# A helical minibinder against a Toprim domain-containing protein

The starting design is a 63-residue minibinder that rests two helices against a Toprim domain-containing protein from the DPANN group.

Target sequence: MNNIDKFNDYIEKIKKSNILVIVEGEKDAKALQELGIKNTIELSKKPLFGIIEKISSKNKDCIILTDLDKKGKELYGKLNSGLQEHGVRIDNKFREFLFRKTKIRQIEGINGYLEF

Starting binder sequence: SEEADRLRARFIAIMILEGDFLTPAAAKRFAQEYRRLVREGSPAEDFRRLVQALEAEVERRRQ

Modelled complex:
Amino acid sequence: MNNIDKFNDYIEKIKKSNILVIVEGEKDAKALQELGIKNTIELSKKPLFGIIEKISSKNKDCIILTDLDKKGKELYGKLNSGLQEHGVRIDNKFREFLFRKTKIRQIEGINGYLEF
Amino acid sequence: SEEADRLRARFIAIMILEGDFLTPAAAKRFAQEYRRLVREGSPAEDFRRLVQALEAEVERRRQ
């Protein structure tokens, strides 16, 4: 299966499962919304502990899509540890696909080519 | 519609993963047409034609 098909398969699985996707901010959420991914939570304006507690009370699993730069990886580590401590399974497959197969390092960059 | 959503996701995937095969001018032209179709609320058929044109252009450049 080529990478275009894999990308689309990830998007379809996320949409159909309605798995929660954690993003850093509004621009990231908007980029995912263009792909049809609407079940998102933004970290901005919220204490991390409160977000972890809220997510764990309602979700058995989630996807963490903080940015793939140094700062985003640090935020990923805190979320991953905190959510797992609360029994939430973290699905890393799409995040790893984006890192390994694309040049995208900011999640909002998924629709960046549309900024002409 | 669900078909239009898939076609939009496919367009985005090709631009992200294979857009480097396009000249900058061609990439801009495809992105502008996509934005127009979204703005106009165009039916899935228009997105299908755009995706097919994009696929053909990338394949032509690859060879």

Binder helix 1 lies across a largely hydrophobic surface that includes target I4, F7, L35, I104, I110 and Y113, with salt bridges from binder R10 to target D5 and from binder D20 to target K103. Helix 2 covers target L114 and F116. All structures and binding changes described here are computed, not measured.

Each variant makes one substitution in the parent sequence, meaning the best binder so far, and is compared with it. A substitution is carried forward only where stated.

## Helix 1 and the hydrophobic surface

E18R reverses the charge of a binder glutamate that lies against target I4. The model predicts impaired binding. The arginine still touches I4, so the contacts do not explain the difference.

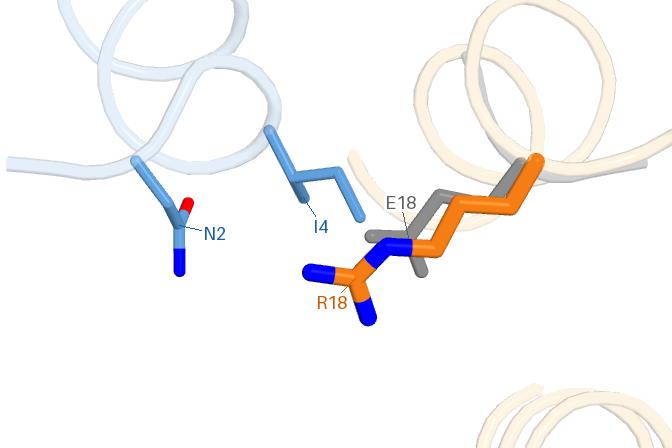
E18R beside target N2 and I4, with the old side chain in gray, the new one in orange and target residues in blue. In every panel, a dashed line is a polar contact in that particular model; some don't hold up in repeat predictions, and the text doesn't count them.

I16T places a smaller, polar side chain where isoleucine meets target F7, T102, I104 and I110. The variant loses predicted affinity. Threonine keeps I104 and I110 and hydrogen-bonds to the target backbone at I110 and G112, but gives up F7 and T102, while helix 2 loses contacts with target L114. The new bonds apparently do not repay the lost packing.

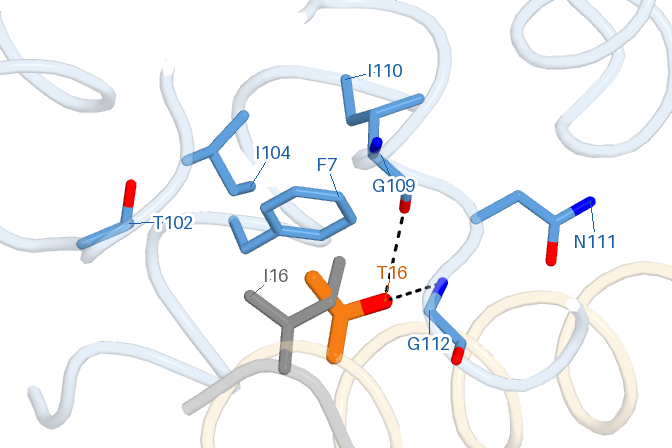
I16T among target F7, T102, I104, I110 and G112.

I12E puts an acid in place of the isoleucine resting on target L35 and Y113. Predicted affinity sinks far below that of the parent sequence. No reliable bound arrangement emerges, plausibly because burying a charge against these side chains is costly.

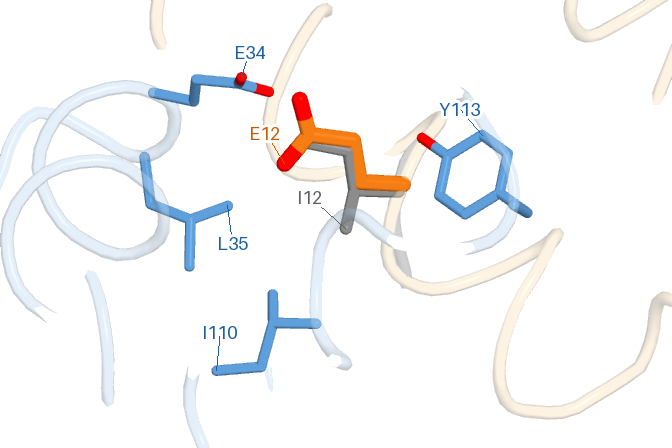
I12E overlaid on the parent pose, near target E34, L35, I110 and Y113.

## The N-terminal end and middle of helix 1

E2D shortens a binder glutamate that sits close to the like charge of target E12. In the model, this seems to help binding, and D2 joins the parent sequence. The aspartate forms a salt bridge with target K15, and binder R8 gains a hydrogen bond to the backbone of target E34. Trading repulsion for attraction is the likely benefit.

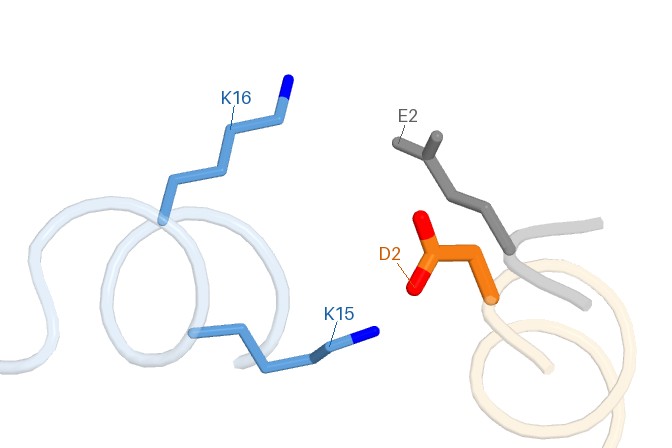
E2D near target K15 and K16.

A13V enlarges an alanine that nestles against target I4 and F7. With this substitution, binding is expected to weaken sharply. The model cannot place the binder with confidence, which suggests there is too little room for a branched side chain.

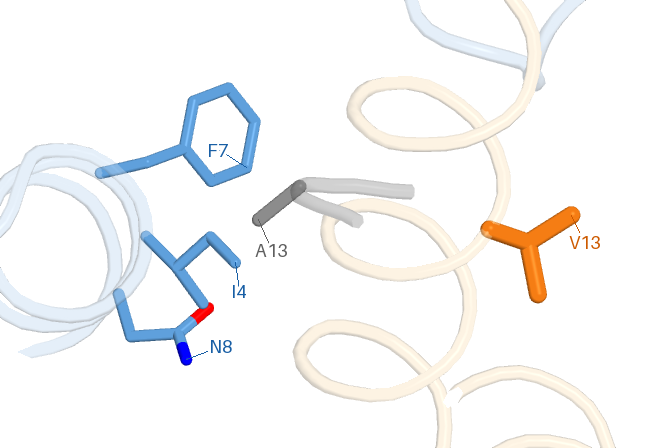
A13V overlaid on the parent pose, with target I4, F7 and N8.

## Helix 2 and the following loop

R35P replaces a helix 2 arginine that leans on target L114. The prediction is severely impaired binding. No dependable complex is obtained. Proline lacks the backbone amide hydrogen that a helix uses, so the damage may lie in the binder's fold as well as in the contact.

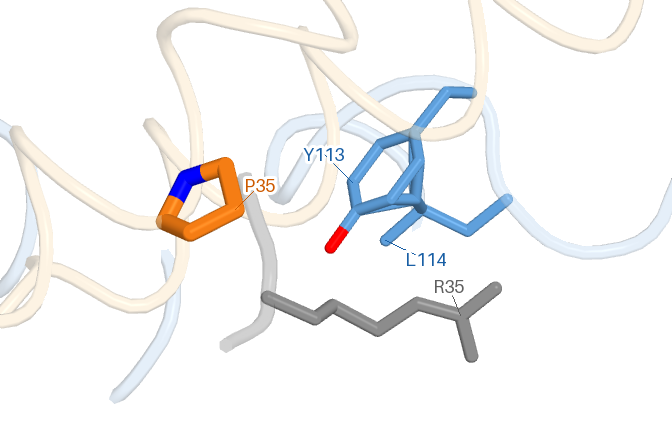
R35P overlaid on the parent pose, next to target Y113 and L114.

S42A removes the hydroxyl from a loop serine that makes no lasting contact with the target. Predicted affinity rises, and A42 is carried forward. The alanine also stays off the target, although binder Y34 gains a hydrogen bond to target E34. Any effect is presumably indirect, perhaps through the positioning of helix 2.

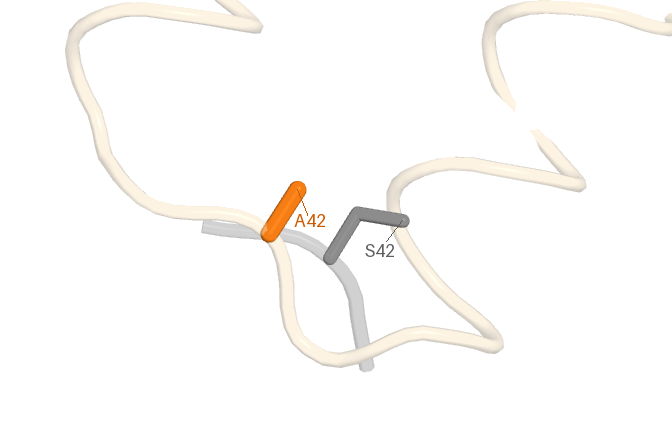
S42A in the binder loop, with no target residue near enough to be drawn.

## Helix 1 opposite target F7, E34 and L35

A13R introduces a long, charged side chain at the alanine facing target I4 and F7. The variant's computed affinity falls far below the parent's. As with valine, the model finds no convincing placement, consistent with a site that needs a small residue.

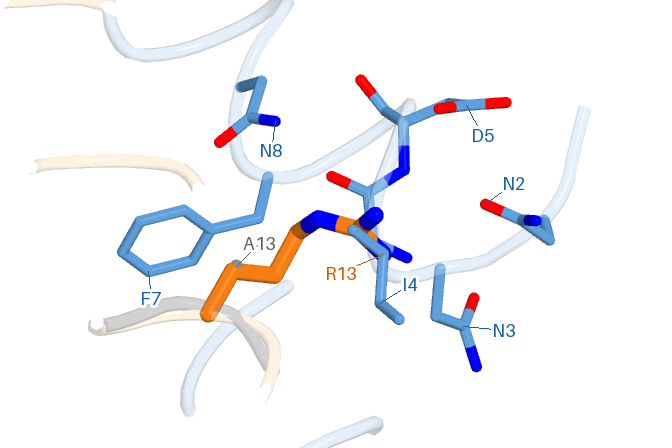
A13R overlaid on the parent pose, near target N3, I4, D5, F7 and N8.

I12K puts a positive charge at an isoleucine that now rests on target L35. This appears to hurt modelled binding. Lysine hydrogen-bonds to the backbone of target E34 and reaches target L114, but binder Y34 loses its contacts with both, and binder I16 leaves target T102. Both charges fare worse than isoleucine here, suggesting a hydrophobic preference that lysine's long aliphatic stem may partly satisfy.

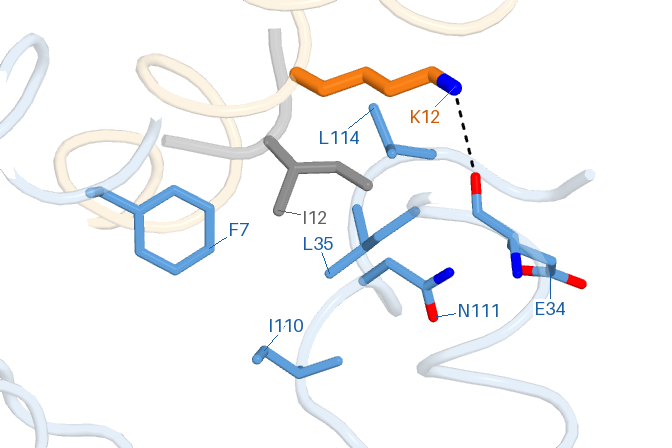
I12K among target F7, E34, L35, I110 and L114.

A9M lengthens an alanine that only grazes target F7, N8, I11 and L35. If methionine is introduced, binding is predicted to weaken. It settles against I11 and L35, but the hydrogen bond from binder Y34 to target E34 disappears. Fitting so long a side chain may shift the surrounding interface.

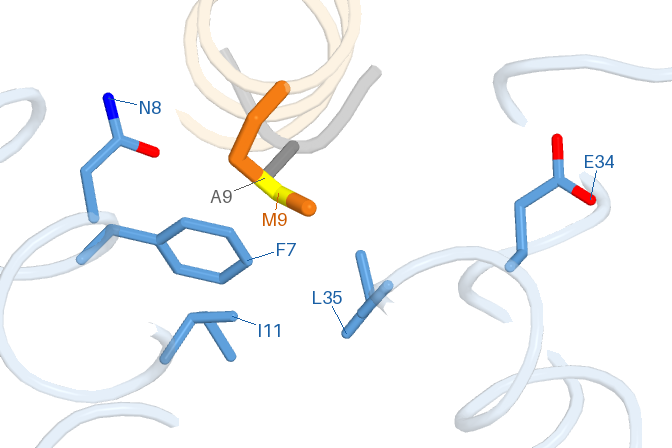
A9M with target F7, N8, I11, E34 and L35.

R8H exchanges an arginine in marginal contact with target E34 for histidine. The model reports greatly impaired binding. The ring touches target E34, L35 and Y113 and hydrogen-bonds to Y113, yet binder A31 and Y34 both lose target L114, and Y34 loses its bond to target E34. The local gains may come at the expense of how helix 2 sits.

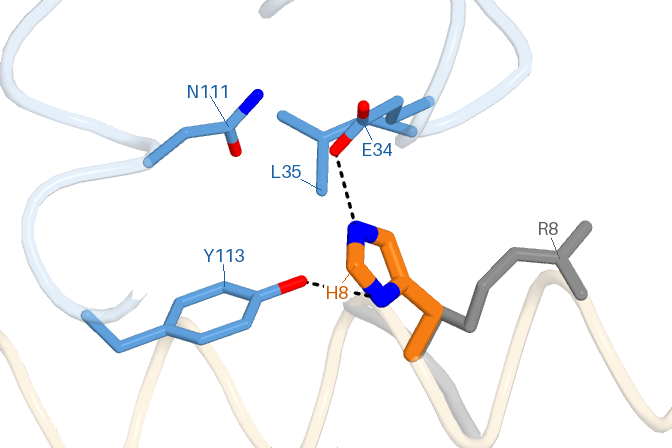
R8H beside target E34, L35, N111 and Y113.

A9G removes the methyl group that brushes target F7, N8, I11 and L35. The result is a loss of predicted affinity. Glycine stays loosely near F7, N8 and L35 but no longer reaches I11. It probably leaves space unfilled and makes the helix less stable.

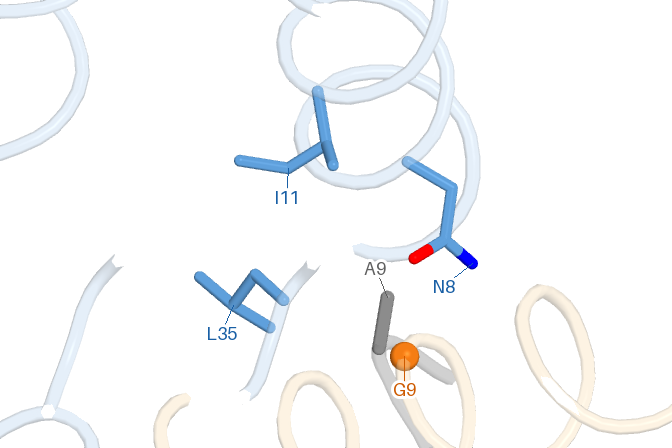
A9G opposite target N8, I11 and L35.

## Helix 1 along the target's N-terminal helix

I14E makes an acid of the isoleucine lying on target I4. Affinity is expected to drop far below that of the parent sequence. Glutamate still touches I4, but binder A13 no longer does, and a new salt bridge from binder R8 to target E34 does not compensate. A carboxylate is probably a poor cover for the nonpolar I4.

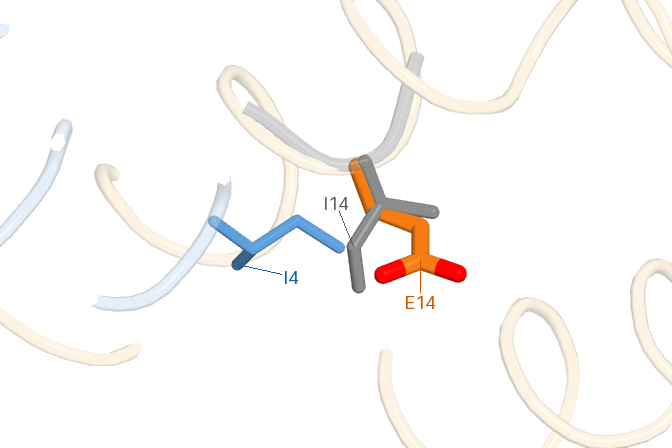
I14E against target I4.

L17Y puts an aromatic ring where leucine contacts target N3 and I4. In the prediction, this seems to hurt binding badly. The bound position becomes uncertain, possibly because tyrosine is too bulky for the space leucine occupies.

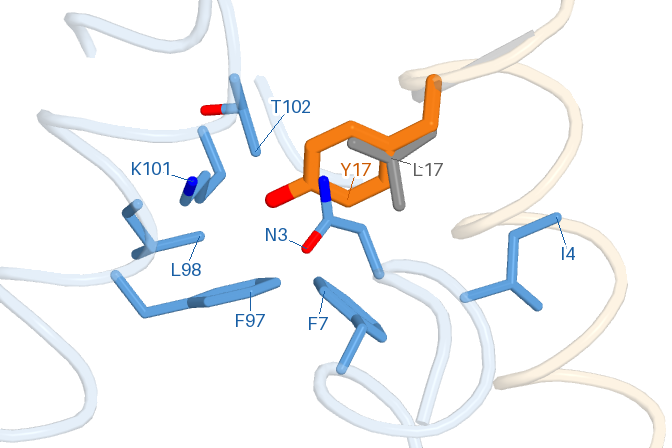
L17Y overlaid on the parent pose, among target N3, I4, F7, F97, K101 and T102.

A9R brings a long, basic side chain to the alanine lightly touching target F7, N8, I11 and L35. With arginine here, modelled binding weakens. It contacts I11 and forms a salt bridge with target E12, but also approaches the positive charge of target K15. Repulsion and a poor fit to a mostly nonpolar site may outweigh the ion pair.

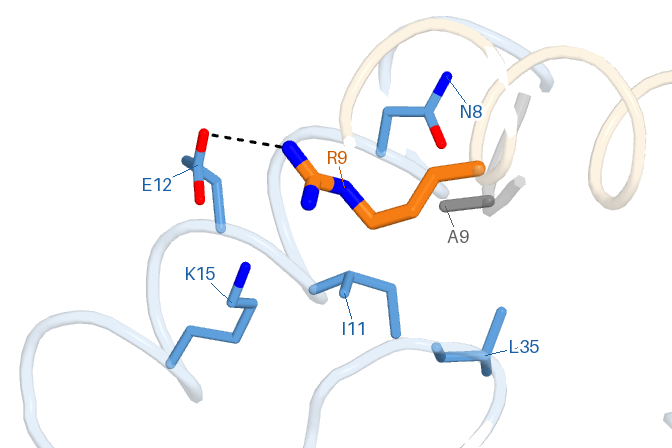
A9R near target N8, I11, E12, K15 and L35.

I14L swaps the isoleucine on target I4 for its isomer. The computed outcome is impaired binding. Leucine touches the same residue and no other contact changes, so the cause is unclear, though side-chain shape may matter.

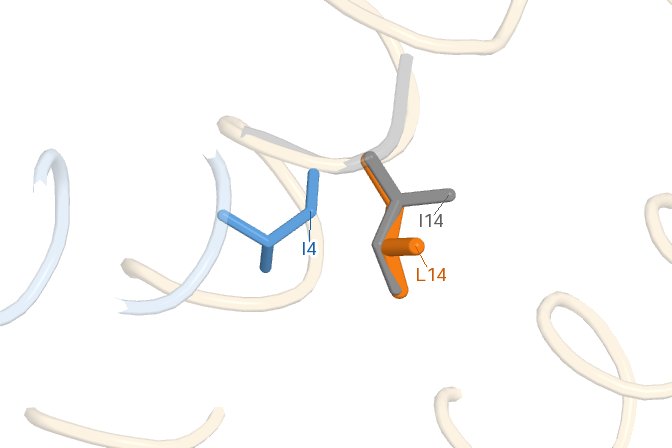
I14L next to target I4.

A9V adds two methyl groups to the alanine that skims target F7, N8, I11 and L35. The variant gains predicted affinity, and V9 is kept. Valine fits closely against all of these residues. Binder R8 forms a salt bridge with target E34 and binder I12 also reaches E34, although binder A13 loses target I4. A compact, branched group seems to fill a hollow for which glycine and alanine are too small, and methionine and arginine too long.

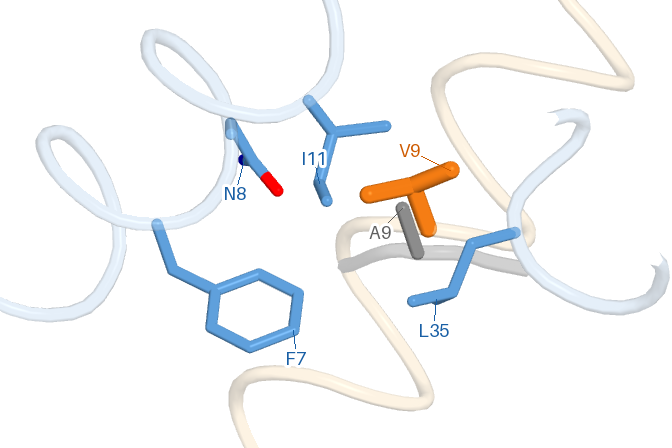
A9V among target F7, N8, I11 and L35.

## The whole interface

The best design combines E2D, S42A and A9V. Its predicted binding is far better than that of the starting design, and its interface is modelled with confidence.

Final binder sequence: SDEADRLRVRFIAIMILEGDFLTPAAAKRFAQEYRRLVREGAPAEDFRRLVQALEAEVERRRQ

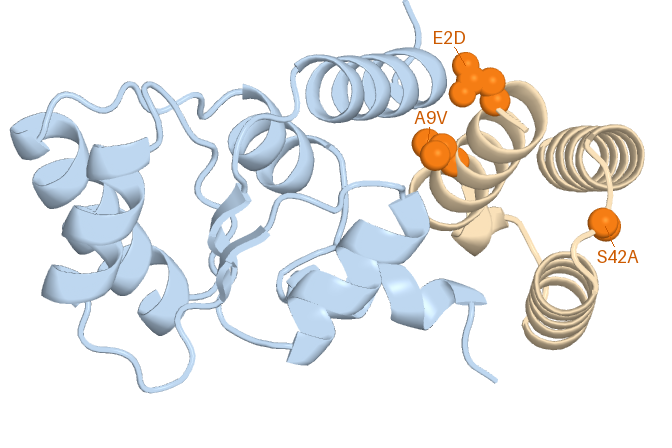
The final complex, with the target in pale blue, the binder in pale orange and the side chains that differ from the start as orange spheres.

The predictions favor a closely fitted hydrophobic face on binder helix 1. Position 9 does best with valine against target F7, N8, I11 and L35, while position 13, over target F7, does best as alanine. Isoleucine is preferred at position 12 against target L35, at 14 against target I4, and at 16 against target F7, T102, I104 and I110. At position 17, leucine is favored over tyrosine.

Around this core, binder R8, R10 and D20 pair with target E34, D5 and K103, respectively. Helix 2 covers target L114 and F116, and its Y34 hydrogen-bonds to target E34. Aspartate at binder position 2 and alanine at 42 are also favored, although neither is a steady contact in the final complex.

The predictions argue against charged or polar replacements at binder positions 12, 14 and 16, extra bulk at 13 and 17, and glycine or long side chains at 9. They also disfavor histidine at 8, arginine at 18 and proline at 35 in helix 2. A new hydrogen bond or salt bridge seems to be worth little to this target when it costs the surrounding hydrophobic fit.